# Fitting an antibody to a strand and loop of bL21

A phenylalanine sits on a strand of bL21, a protein of the bacterial large ribosomal subunit, just ahead of a loop that mixes glycines, valines and charged residues. This protein is our target, and the binder is an antibody Fv. Every structure and binding outcome here is computed, and none has been measured.

Target sequence: MYAIIETGGKQIKVTEGQEIYVEKIAAEANDSVTFDKVLFVGGDDVKVGAPYVDGASVTAKVEKQGRQKKITVIKFKPKKNYHRKQGHRQPYTKLVVEKINA

Starting Fv: VH: QVQLVQSGAEVKKPGASVKVSCKASGYTFIYSIIHWVRQAPGQGLEWMGYIVNLVGYTNYHQNFKDRVTMTRDTSISTAYMELSRLRSDDTAVYYCARGLSKRGYNRIMDPWGQGTTVTVSS VL: DIVMSQSPSSLSASVGDRVTITCKSSQSLFKSSKGINLLAWYQQKPGKSPKLLIYWASTLQSGVPDRFSGSGSGTDFTLTISSLQPEDFATYYCQQALKGITFGQGTKLEIK

Predicted structure:
């Protein structure tokens, strides 16, 4: 059984026990979080949301908070012949999927 | 209003393939299942399978698993059913139907397309 | 497959009659986690596509006349037309939605 959830504007396929990385959620390590924006549940009992599967959720345990490796963002402003470099590290939350409640 | 419009009637010879289209309108196509059901002359309804439009996942009835392919094109809100190695007993009306989503259950069918008659004769 | 058996295979009745069609499944269709039976009824008139009448065994689909009703649970289900109308001549199918999809063989309803 697997689900597709929507979080941080992204669709993520999840299975029970899977380690996943999502847009940062305000939570502490070992907290339980619940995703109620479930688009799809696959497996033996398929359910499809319109857009969300009513009454479905995914629970997960926060493993850590972190930041992705630095990336360089270059912005151009053609009229001004402008170049700007900006370092960025995207914050994330590492989770272990506990249960898909379908 | 929700509507499914199917492609026109087809006449095929044994051994050929047929591809039936089902164009959806009046709802958000990607968040649905399309079922395919056929009905031989004077016979009951026979479920062939479904496709999940979001992901392209298919579930085929065992009787068709080796010969049927269900696809969709989300850019034009259209599902397709292709049946290969046609036999005379594949002569039927082929229906598409939207899985009606009620509390995540979408194996109840509403609405149905108008049907596509496929005749397989030598 | 879950086998769906309808009774009778055909039926003749007069306008105004109360009509009962039964459907039996080889397995319970009750989904205990949601408290529903995954059983639907369809009407098909000659030359037309099927039309959904009832879902979850007893819930009437929008736009369907209230002379139609569904009942039953588990393996035994009934479609009832309380007062038959001329437009009700059709073949009626039950459908399970618990494990795959299976239709009953149909019940043809004709005017006497």
């Amino acid at each position: 059984m697997y689900a597709i959830i929507e979080t941080g504007g992204k669709q993520i396929k999840v299975t029970e026990g899977q380690e996943i990385y999502v847009e940062k959620i305000a939570a502490e390590a070992n907290d339980s979080v619940t995703f109620d924006k479930v688009l799809f549940v696959g497996g033996d009992d398929v359910k499809v949301g319109a857009p969300y599967v009513d009454g479905a959720s995914v629970t997960a345990k926060v493993e850590k908070q972190g930041r992705q490796k630095k990336i360089t963002v270059i912005k151009f402003k053609p009229k001004k012949n402008y170049h700007r470099k900006q370092g960025h590290r995207q914050p994330y939350t590492k989770l272990v999927v506990e249960k898909i409640n379908a | 209003q929700v509507q499914l419009v199917q492609s026109g009637a087809e006449v095929k010879k044994p051994g050929a393939s047929v591809k039936v289209s089902c164009k959806a309108s009046g709802y958000t196509f990607i968040y649905s299942i399309i079922h395919w059901v056929r009905q031989a002359p004077g016979q009951g309804l026979e479920w062939m399978g479904y496709i999940v439009n979001l992901v392209g996942y298919t579930n085929y009835h065992q009787n068709f698993k080796d010969r049927v392919t269900m696809t969709r094109d989300t850019s034009i809100s259209t599902a397709y059913m292709e049946l290969s190695r046609l036999r005379s007993d594949d002569t039927a009306v082929y229906y598409c139907a939207r899985g009606l989503s009620k509390r995540g259950y979408n194996r109840i069918m509403d609405p149905w397309g108008q049907g596509t008659t496929v005749t397989v004769s030598s | 497959d879950i086998v769906m058996s309808q009774s009778p295979s055909s039926l003749s009745a007069s306008v105004g009659d109360r009509v009962t069609i039964t459907c039996k499944s080889s397995q319970s269709l009750f989904k205990s986690s949601k408290g529903i039976n995954l059983l639907a009824w369809y009407q098909q008139k000659p030359g037309k596509s099927p039309k959904l009448l009832i879902y979850w065994a007893s819930t009437l689909q929008s736009g369907v006349p209230d002379r139609f009703s569904g009942s039953g649970s588990g393996t035994d289900f009934t479609l009832t037309i309380s007062s038959l109308q001329p437009e009700d001549f059709a073949t009626y199918y039950c459908q399970q939605a618990l494990k795959g999809i299976t239709f009953g063989q149909g019940t043809k309803l004709e005017i006497k």

Antibody residues carry H: or L: for the heavy or light chain, target residues have no prefix, and numbering is sequential along each chain. Each step edits the incumbent, the best design so far.

## Step 1: H:Y57E

The H:Y57E variant's predicted affinity for the target increases, and it becomes the incumbent. The starting Fv cannot be placed reliably, whereas this one docks with H:Glu57, in CDR-H2, lying against Tyr2 and hydrogen bonding to it. A carboxylate is a good partner for a phenolic hydroxyl, which may help fix the orientation.

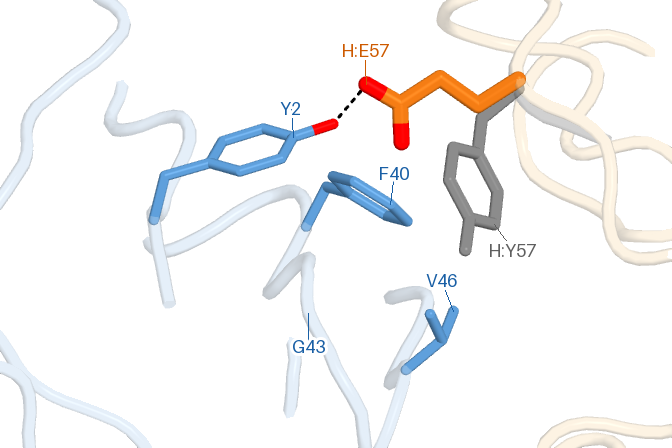
H:Y57E, with the old side chain gray, the new one orange, and target residues Tyr2, Phe40 and Val46 blue. In every panel, a dashed line is a polar contact in that particular model; only those that persist from model to model count as bonds in the text.

## Step 2: H:I33Y

With H:I33Y, the binder is predicted to hold the target far less firmly. H:Ile33 in CDR-H1 rests against Val48, and with tyrosine there the complex loses its defined arrangement. The ring is probably too large for the space.

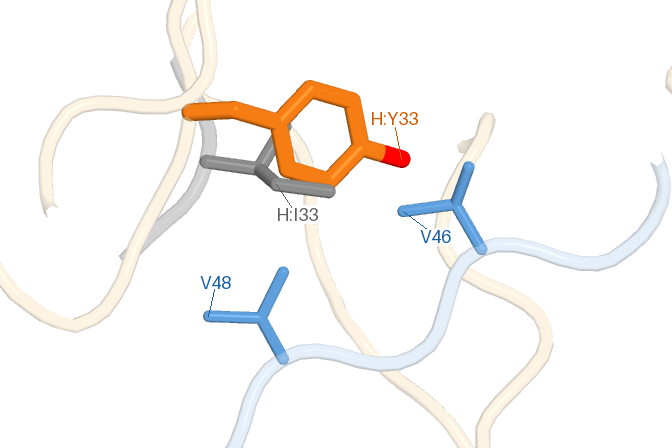
H:I33Y beside Val46 and Val48.

## Step 3: H:E57Y, H:S101P, H:N106Y

The variant with H:E57Y, H:S101P and H:N106Y is modelled as a much worse binder than the incumbent. Beforehand, H:Glu57 bonds to Tyr2, while in CDR-H3 H:Ser101 bonds to the Val48 backbone and H:Asn106 touches that valine. Afterwards no convincing pose remains, and we cannot apportion the blame.

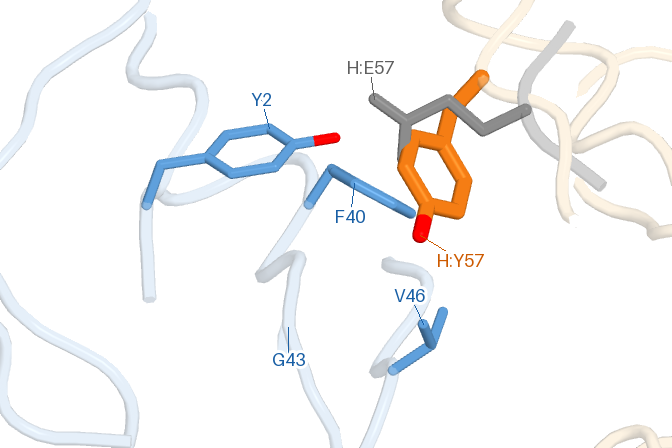
H:E57Y near Tyr2, Phe40 and Val46.

## Step 4: H:Y31K, H:G104S, H:Y105H

Predicted binding with H:Y31K, H:G104S and H:Y105H worsens. The antibody shifts: H:Lys31 meets Ala50 where tyrosine met Pro51, H:Ser104 bonds to Asp45 in place of glycine's main-chain bond with Val48, and H:His105 gives up the contact with Lys47. The salt bridge from L:Lys31 to Asp45 also goes, and fresh CDR-H2 packing on Leu39 and Pro51 apparently fails to compensate.

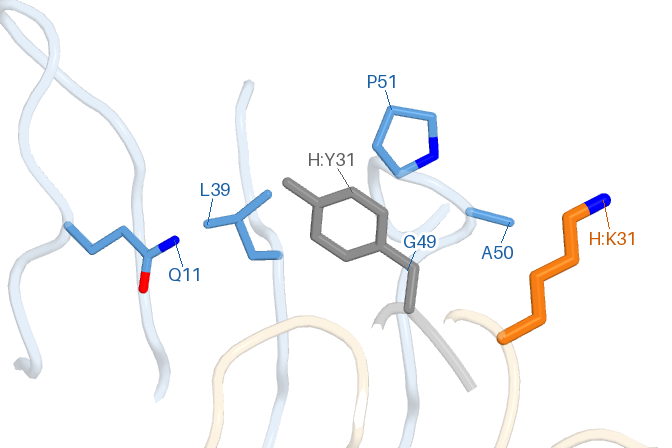
H:Y31K near Leu39, Ala50 and Pro51.

## Step 5: H:R107V

Following H:R107V, the antibody is expected to bind more weakly. H:Arg107 in CDR-H3 only grazes Asp44, Asp45 and Val46, and valine makes no lasting contact. Removing a positive charge beside two aspartates may be the cost, though contacts with Phe40 and Val48 are also lost as others form.

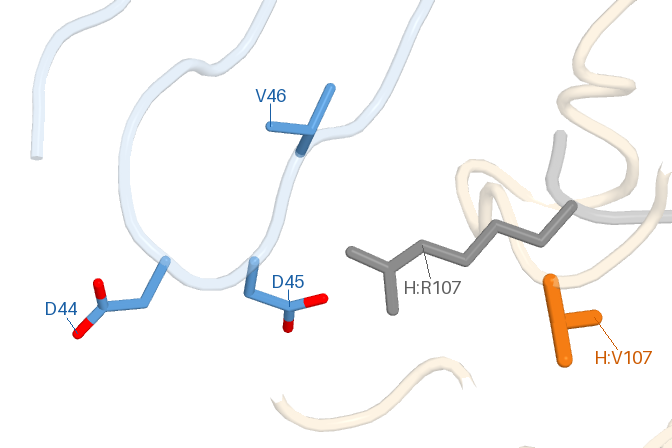
H:R107V beside Asp44, Asp45 and Val46.

## Step 6: H:S32W

The short version for H:S32W: much worse predicted binding. H:Ser32 in CDR-H1 just brushes Val48, and the tryptophan variant has no reliable placement. An indole here probably crowds the interface or distorts its own loop.

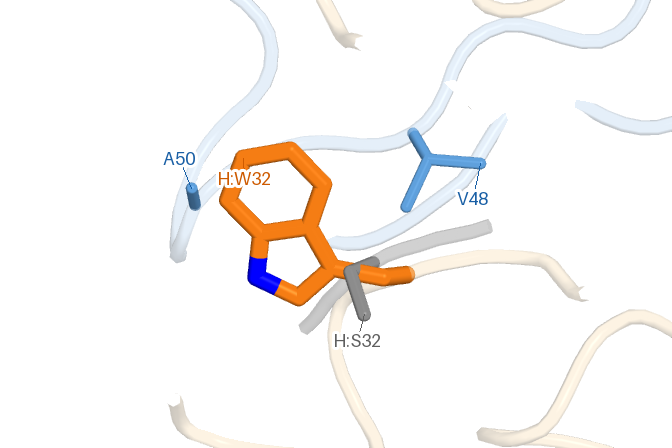
H:S32W near Val48 and Ala50.

## Step 7: H:I33L, H:G104Y, H:Y105E

With H:I33L, H:G104Y and H:Y105E, computed affinity increases, and all three pass into the incumbent. In place of glycine's main-chain bond to Val48, H:Tyr104 spreads across Lys47, Val48, Val53 and Asp54 and bonds to the Asp54 backbone. H:Leu33 touches the target only lightly, H:Glu105 leaves Lys47, and H:Asn106 gains a bond to the Val46 backbone. The new tyrosine is the most visible change, but this step does not isolate its contribution.

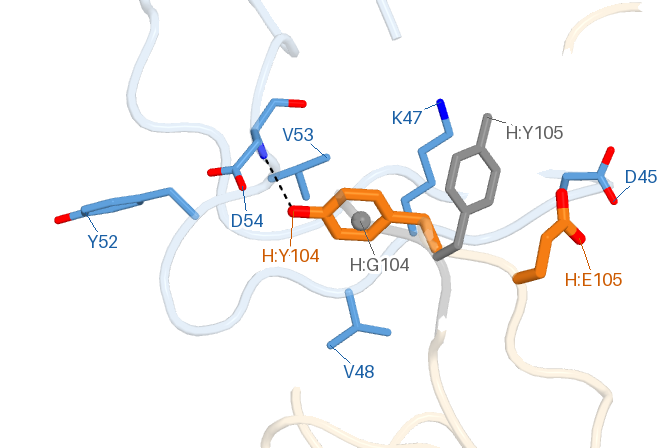
H:G104Y and H:Y105E with Lys47, Val48, Val53 and Asp54.

## Step 8: H:Y104F

With H:Y104F, the modelled binder holds the target less firmly. The ring still meets Lys47, Val53 and Asp54, but loses Val48 and the bond to the Asp54 backbone, while L:Lys34 comes close to the like-charged Lys47. This suggests that the hydroxyl adds something packing alone cannot supply.

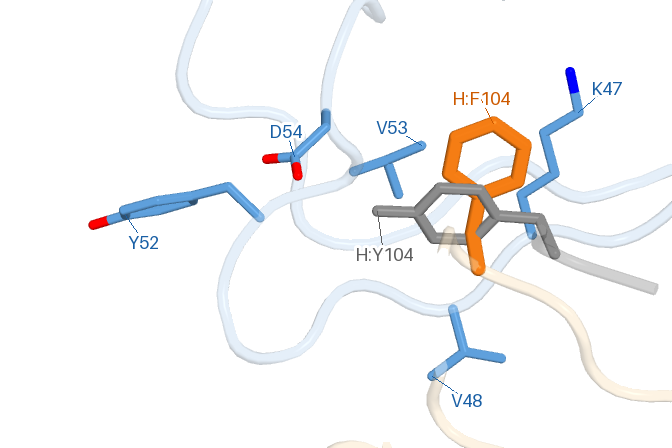
H:Y104F among Lys47, Val48, Val53 and Asp54.

## Step 9: H:R107H

The H:R107H variant is predicted to be a worse binder than the incumbent. By now H:Arg107 bonds to the Asp44 backbone and forms a salt bridge with Asp45. Histidine does neither, and the H:Asn106 bond to Val46 disappears too. Like valine, it probably lacks the reach and charge this acidic pair favors.

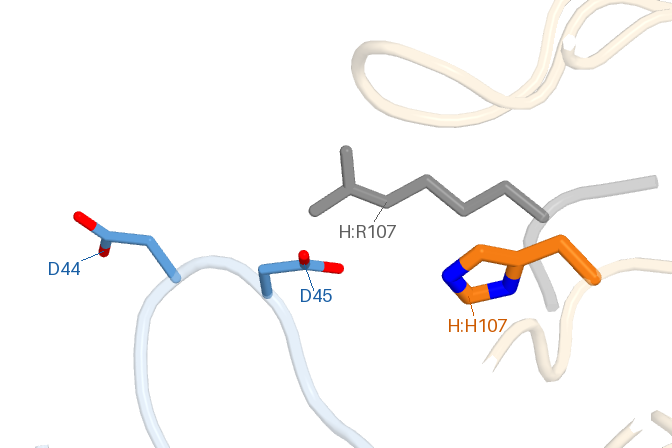
H:R107H beside Asp44 and Asp45.

## Step 10: H:E57Y, H:Y104S, H:D110G

Computed binding with H:E57Y, H:Y104S and H:D110G worsens. In a shifted pose, H:Tyr57 lies on Phe40 and Val46, and the Tyr2 bond is gone. H:Ser104 bonds to Asp54 and the Tyr52 backbone but covers much less of the loop, while H:Gly110, like the aspartate before it, has no stable contact. Any of the three could contribute.

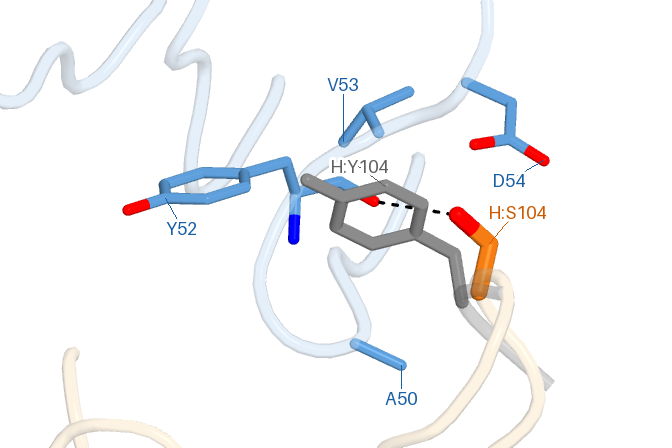
H:Y104S near Tyr52, Val53 and Asp54, with the old binder laid onto the new pose.

## Step 11: H:N53P

Following H:N53P, the antibody is predicted to bind more strongly, and the proline joins the incumbent. Neither residue engages the target steadily, but neighboring H:Leu54 moves from Leu39 to Phe40. Proline restricts the backbone, so it may hold CDR-H2 in a more suitable shape.

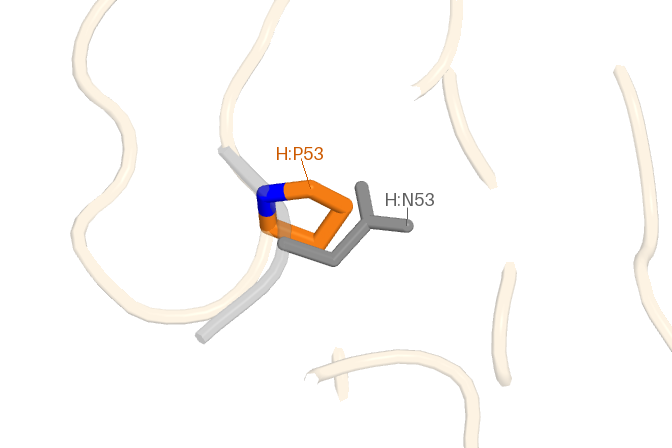
H:N53P, with no target residue close enough to draw.

## Step 12: H:Y104N

For H:Y104N, the prediction is little change, so the incumbent keeps tyrosine. Asparagine packs only against Lys47 yet preserves the bond to the Asp54 backbone, and H:Tyr50 picks up Val46. Since phenylalanine and serine both lack that bond, it may matter more than the ring.

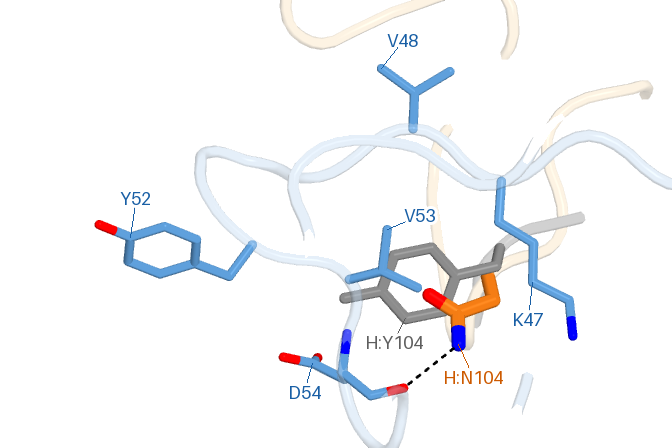
H:Y104N among Lys47, Tyr52, Val53 and Asp54.

## Step 13: H:L54I

The H:L54I variant's predicted affinity decreases. Leucine spans Phe40 and Val48, whereas isoleucine turns to Pro51, and added contacts elsewhere with Val48 and Ile4 seem not to make up for it. The two are similarly hydrophobic, so the position of the branch is the likely issue.

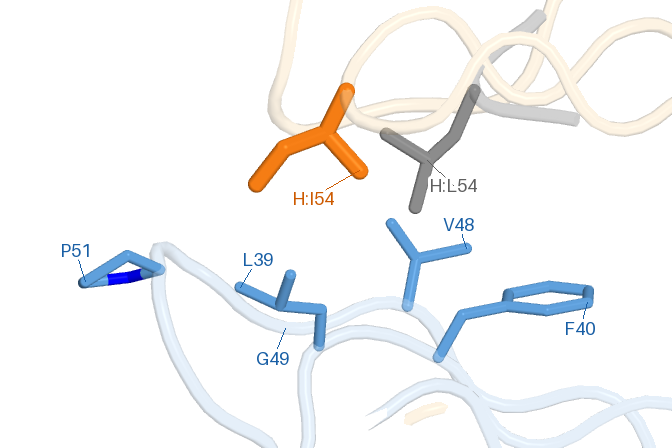
H:L54I near Phe40, Val48 and Pro51.

## Step 14: H:V55N, H:E57Y, L:I101V

With H:V55N, H:E57Y and L:I101V, the binder is expected to hold the target far less firmly. No dependable pose survives. The heavy-chain edits replace partners of Phe40 and Tyr2, while L:Ile101 in CDR-L3 has no persistent contact to lose. That points toward CDR-H2 without singling out an edit.

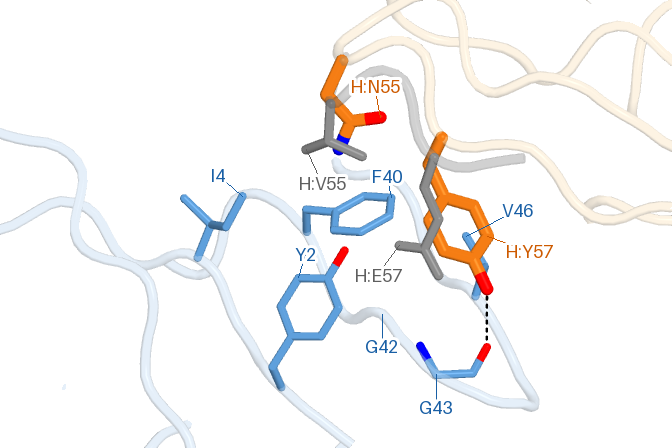
H:E57Y and H:V55N with Tyr2, Ile4, Phe40 and Val46.

## Step 15: H:V55N

H:V55N alone gives a far worse predicted binder than the incumbent. Valine sits against Phe40, and with asparagine the antibody again cannot be placed with confidence. This edit is enough to cause a collapse like the previous one, probably because a polar amide is costly to bury against a phenyl ring.

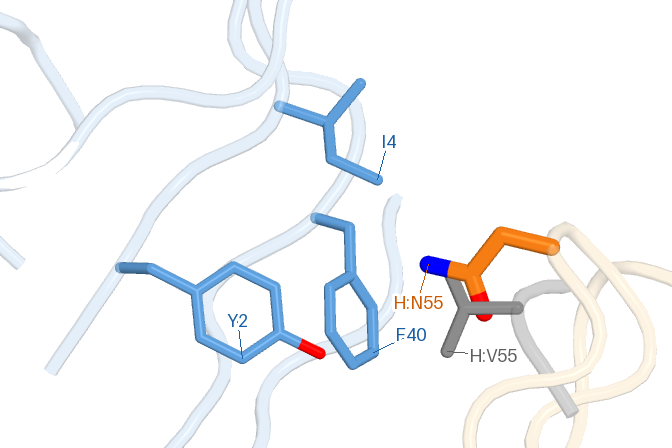
H:V55N near Tyr2, Ile4 and Phe40.

## Step 16: H:L33I, H:R103G, H:Y104N

Modelled binding with H:L33I, H:R103G and H:Y104N roughly holds, and the incumbent stays. H:Ile33 skims Val48 where leucine rests on Val46, and neither H:Arg103 nor its replacement engages the target. H:Asn104 again keeps the Asp54 backbone bond, consistent with step 12.

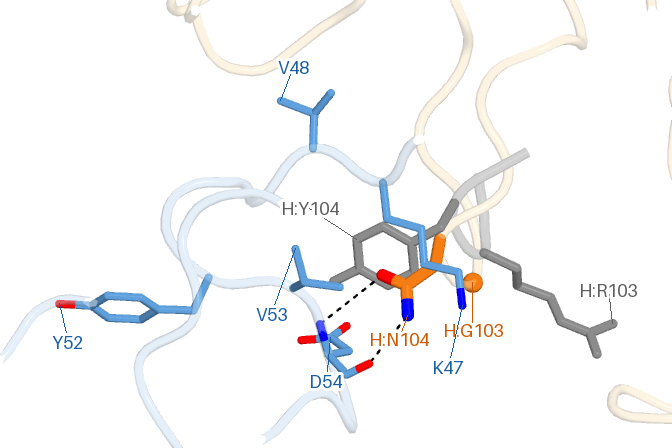
H:Y104N and H:R103G with Lys47, Val48, Tyr52 and Asp54.

## Step 17: H:R103K

Following H:R103K, the antibody is predicted to bind about as strongly as before, and the edit is not kept. Both side chains are positive, and neither has a steady partner on the target. H:Tyr104 loses one hydrogen bond to Asp54 but retains the one to its backbone.

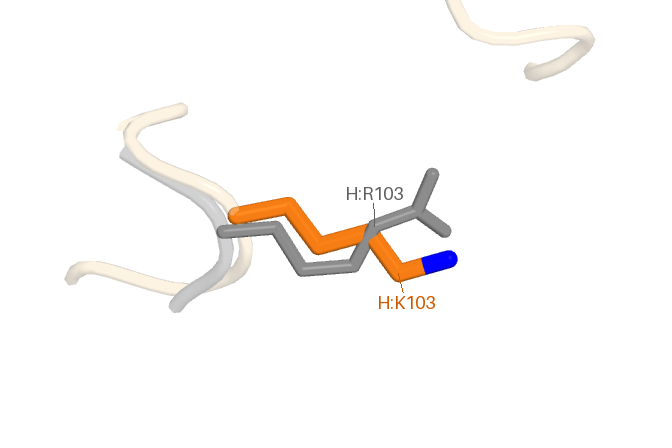
H:R103K, with no target residue near enough to show.

## What the target wants

The best design overall comes from step 11 and carries H:I33L, H:N53P, H:Y57E, H:G104Y and H:Y105E. Its predicted binding is far better than that of the starting Fv, although confidence in the interface is only moderate.

Final Fv: VH: QVQLVQSGAEVKKPGASVKVSCKASGYTFIYSLIHWVRQAPGQGLEWMGYIVPLVGETNYHQNFKDRVTMTRDTSISTAYMELSRLRSDDTAVYYCARGLSKRYENRIMDPWGQGTTVTVSS VL: DIVMSQSPSSLSASVGDRVTITCKSSQSLFKSSKGINLLAWYQQKPGKSPKLLIYWASTLQSGVPDRFSGSGSGTDFTLTISSLQPEDFATYYCQQALKGITFGQGTKLEIK

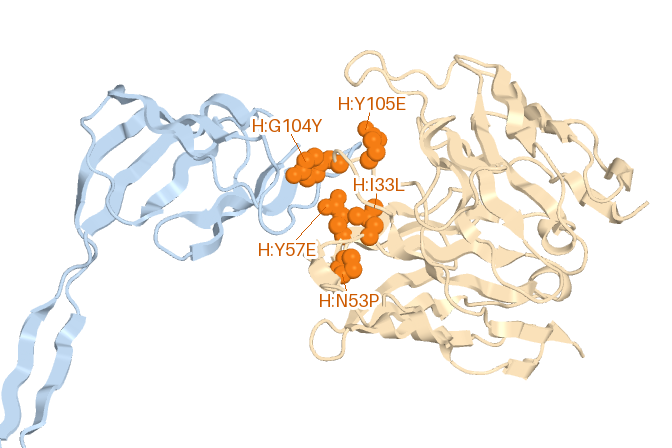
The final complex, with the target pale blue, the binder pale orange, and side chains that differ from the start as orange spheres.

On the target's strands, the predictions favor an aliphatic cluster of H:Val52, H:Leu54 and H:Val55 around Phe40, with proline at H:53 and a glutamate at H:57 to bond with Tyr2. Along the loop, H:Tyr31 covers Ala50 and Pro51, and H:Leu33 meets Val46. CDR-H3 supplies the polar contacts there: H:Arg107 pairs with Asp44 and Asp45, H:Asn106 bonds to the Val46 backbone, and H:104 does best with a side chain that bonds to the Asp54 backbone, as tyrosine and asparagine do.

The predictions argue against bulky aromatics at H:32 and H:33, isoleucine at H:54, a polar amide at H:55, tyrosine at H:57, phenylalanine at H:104, and shorter, largely neutral residues at H:107. By contrast, H:103 appears to tolerate change.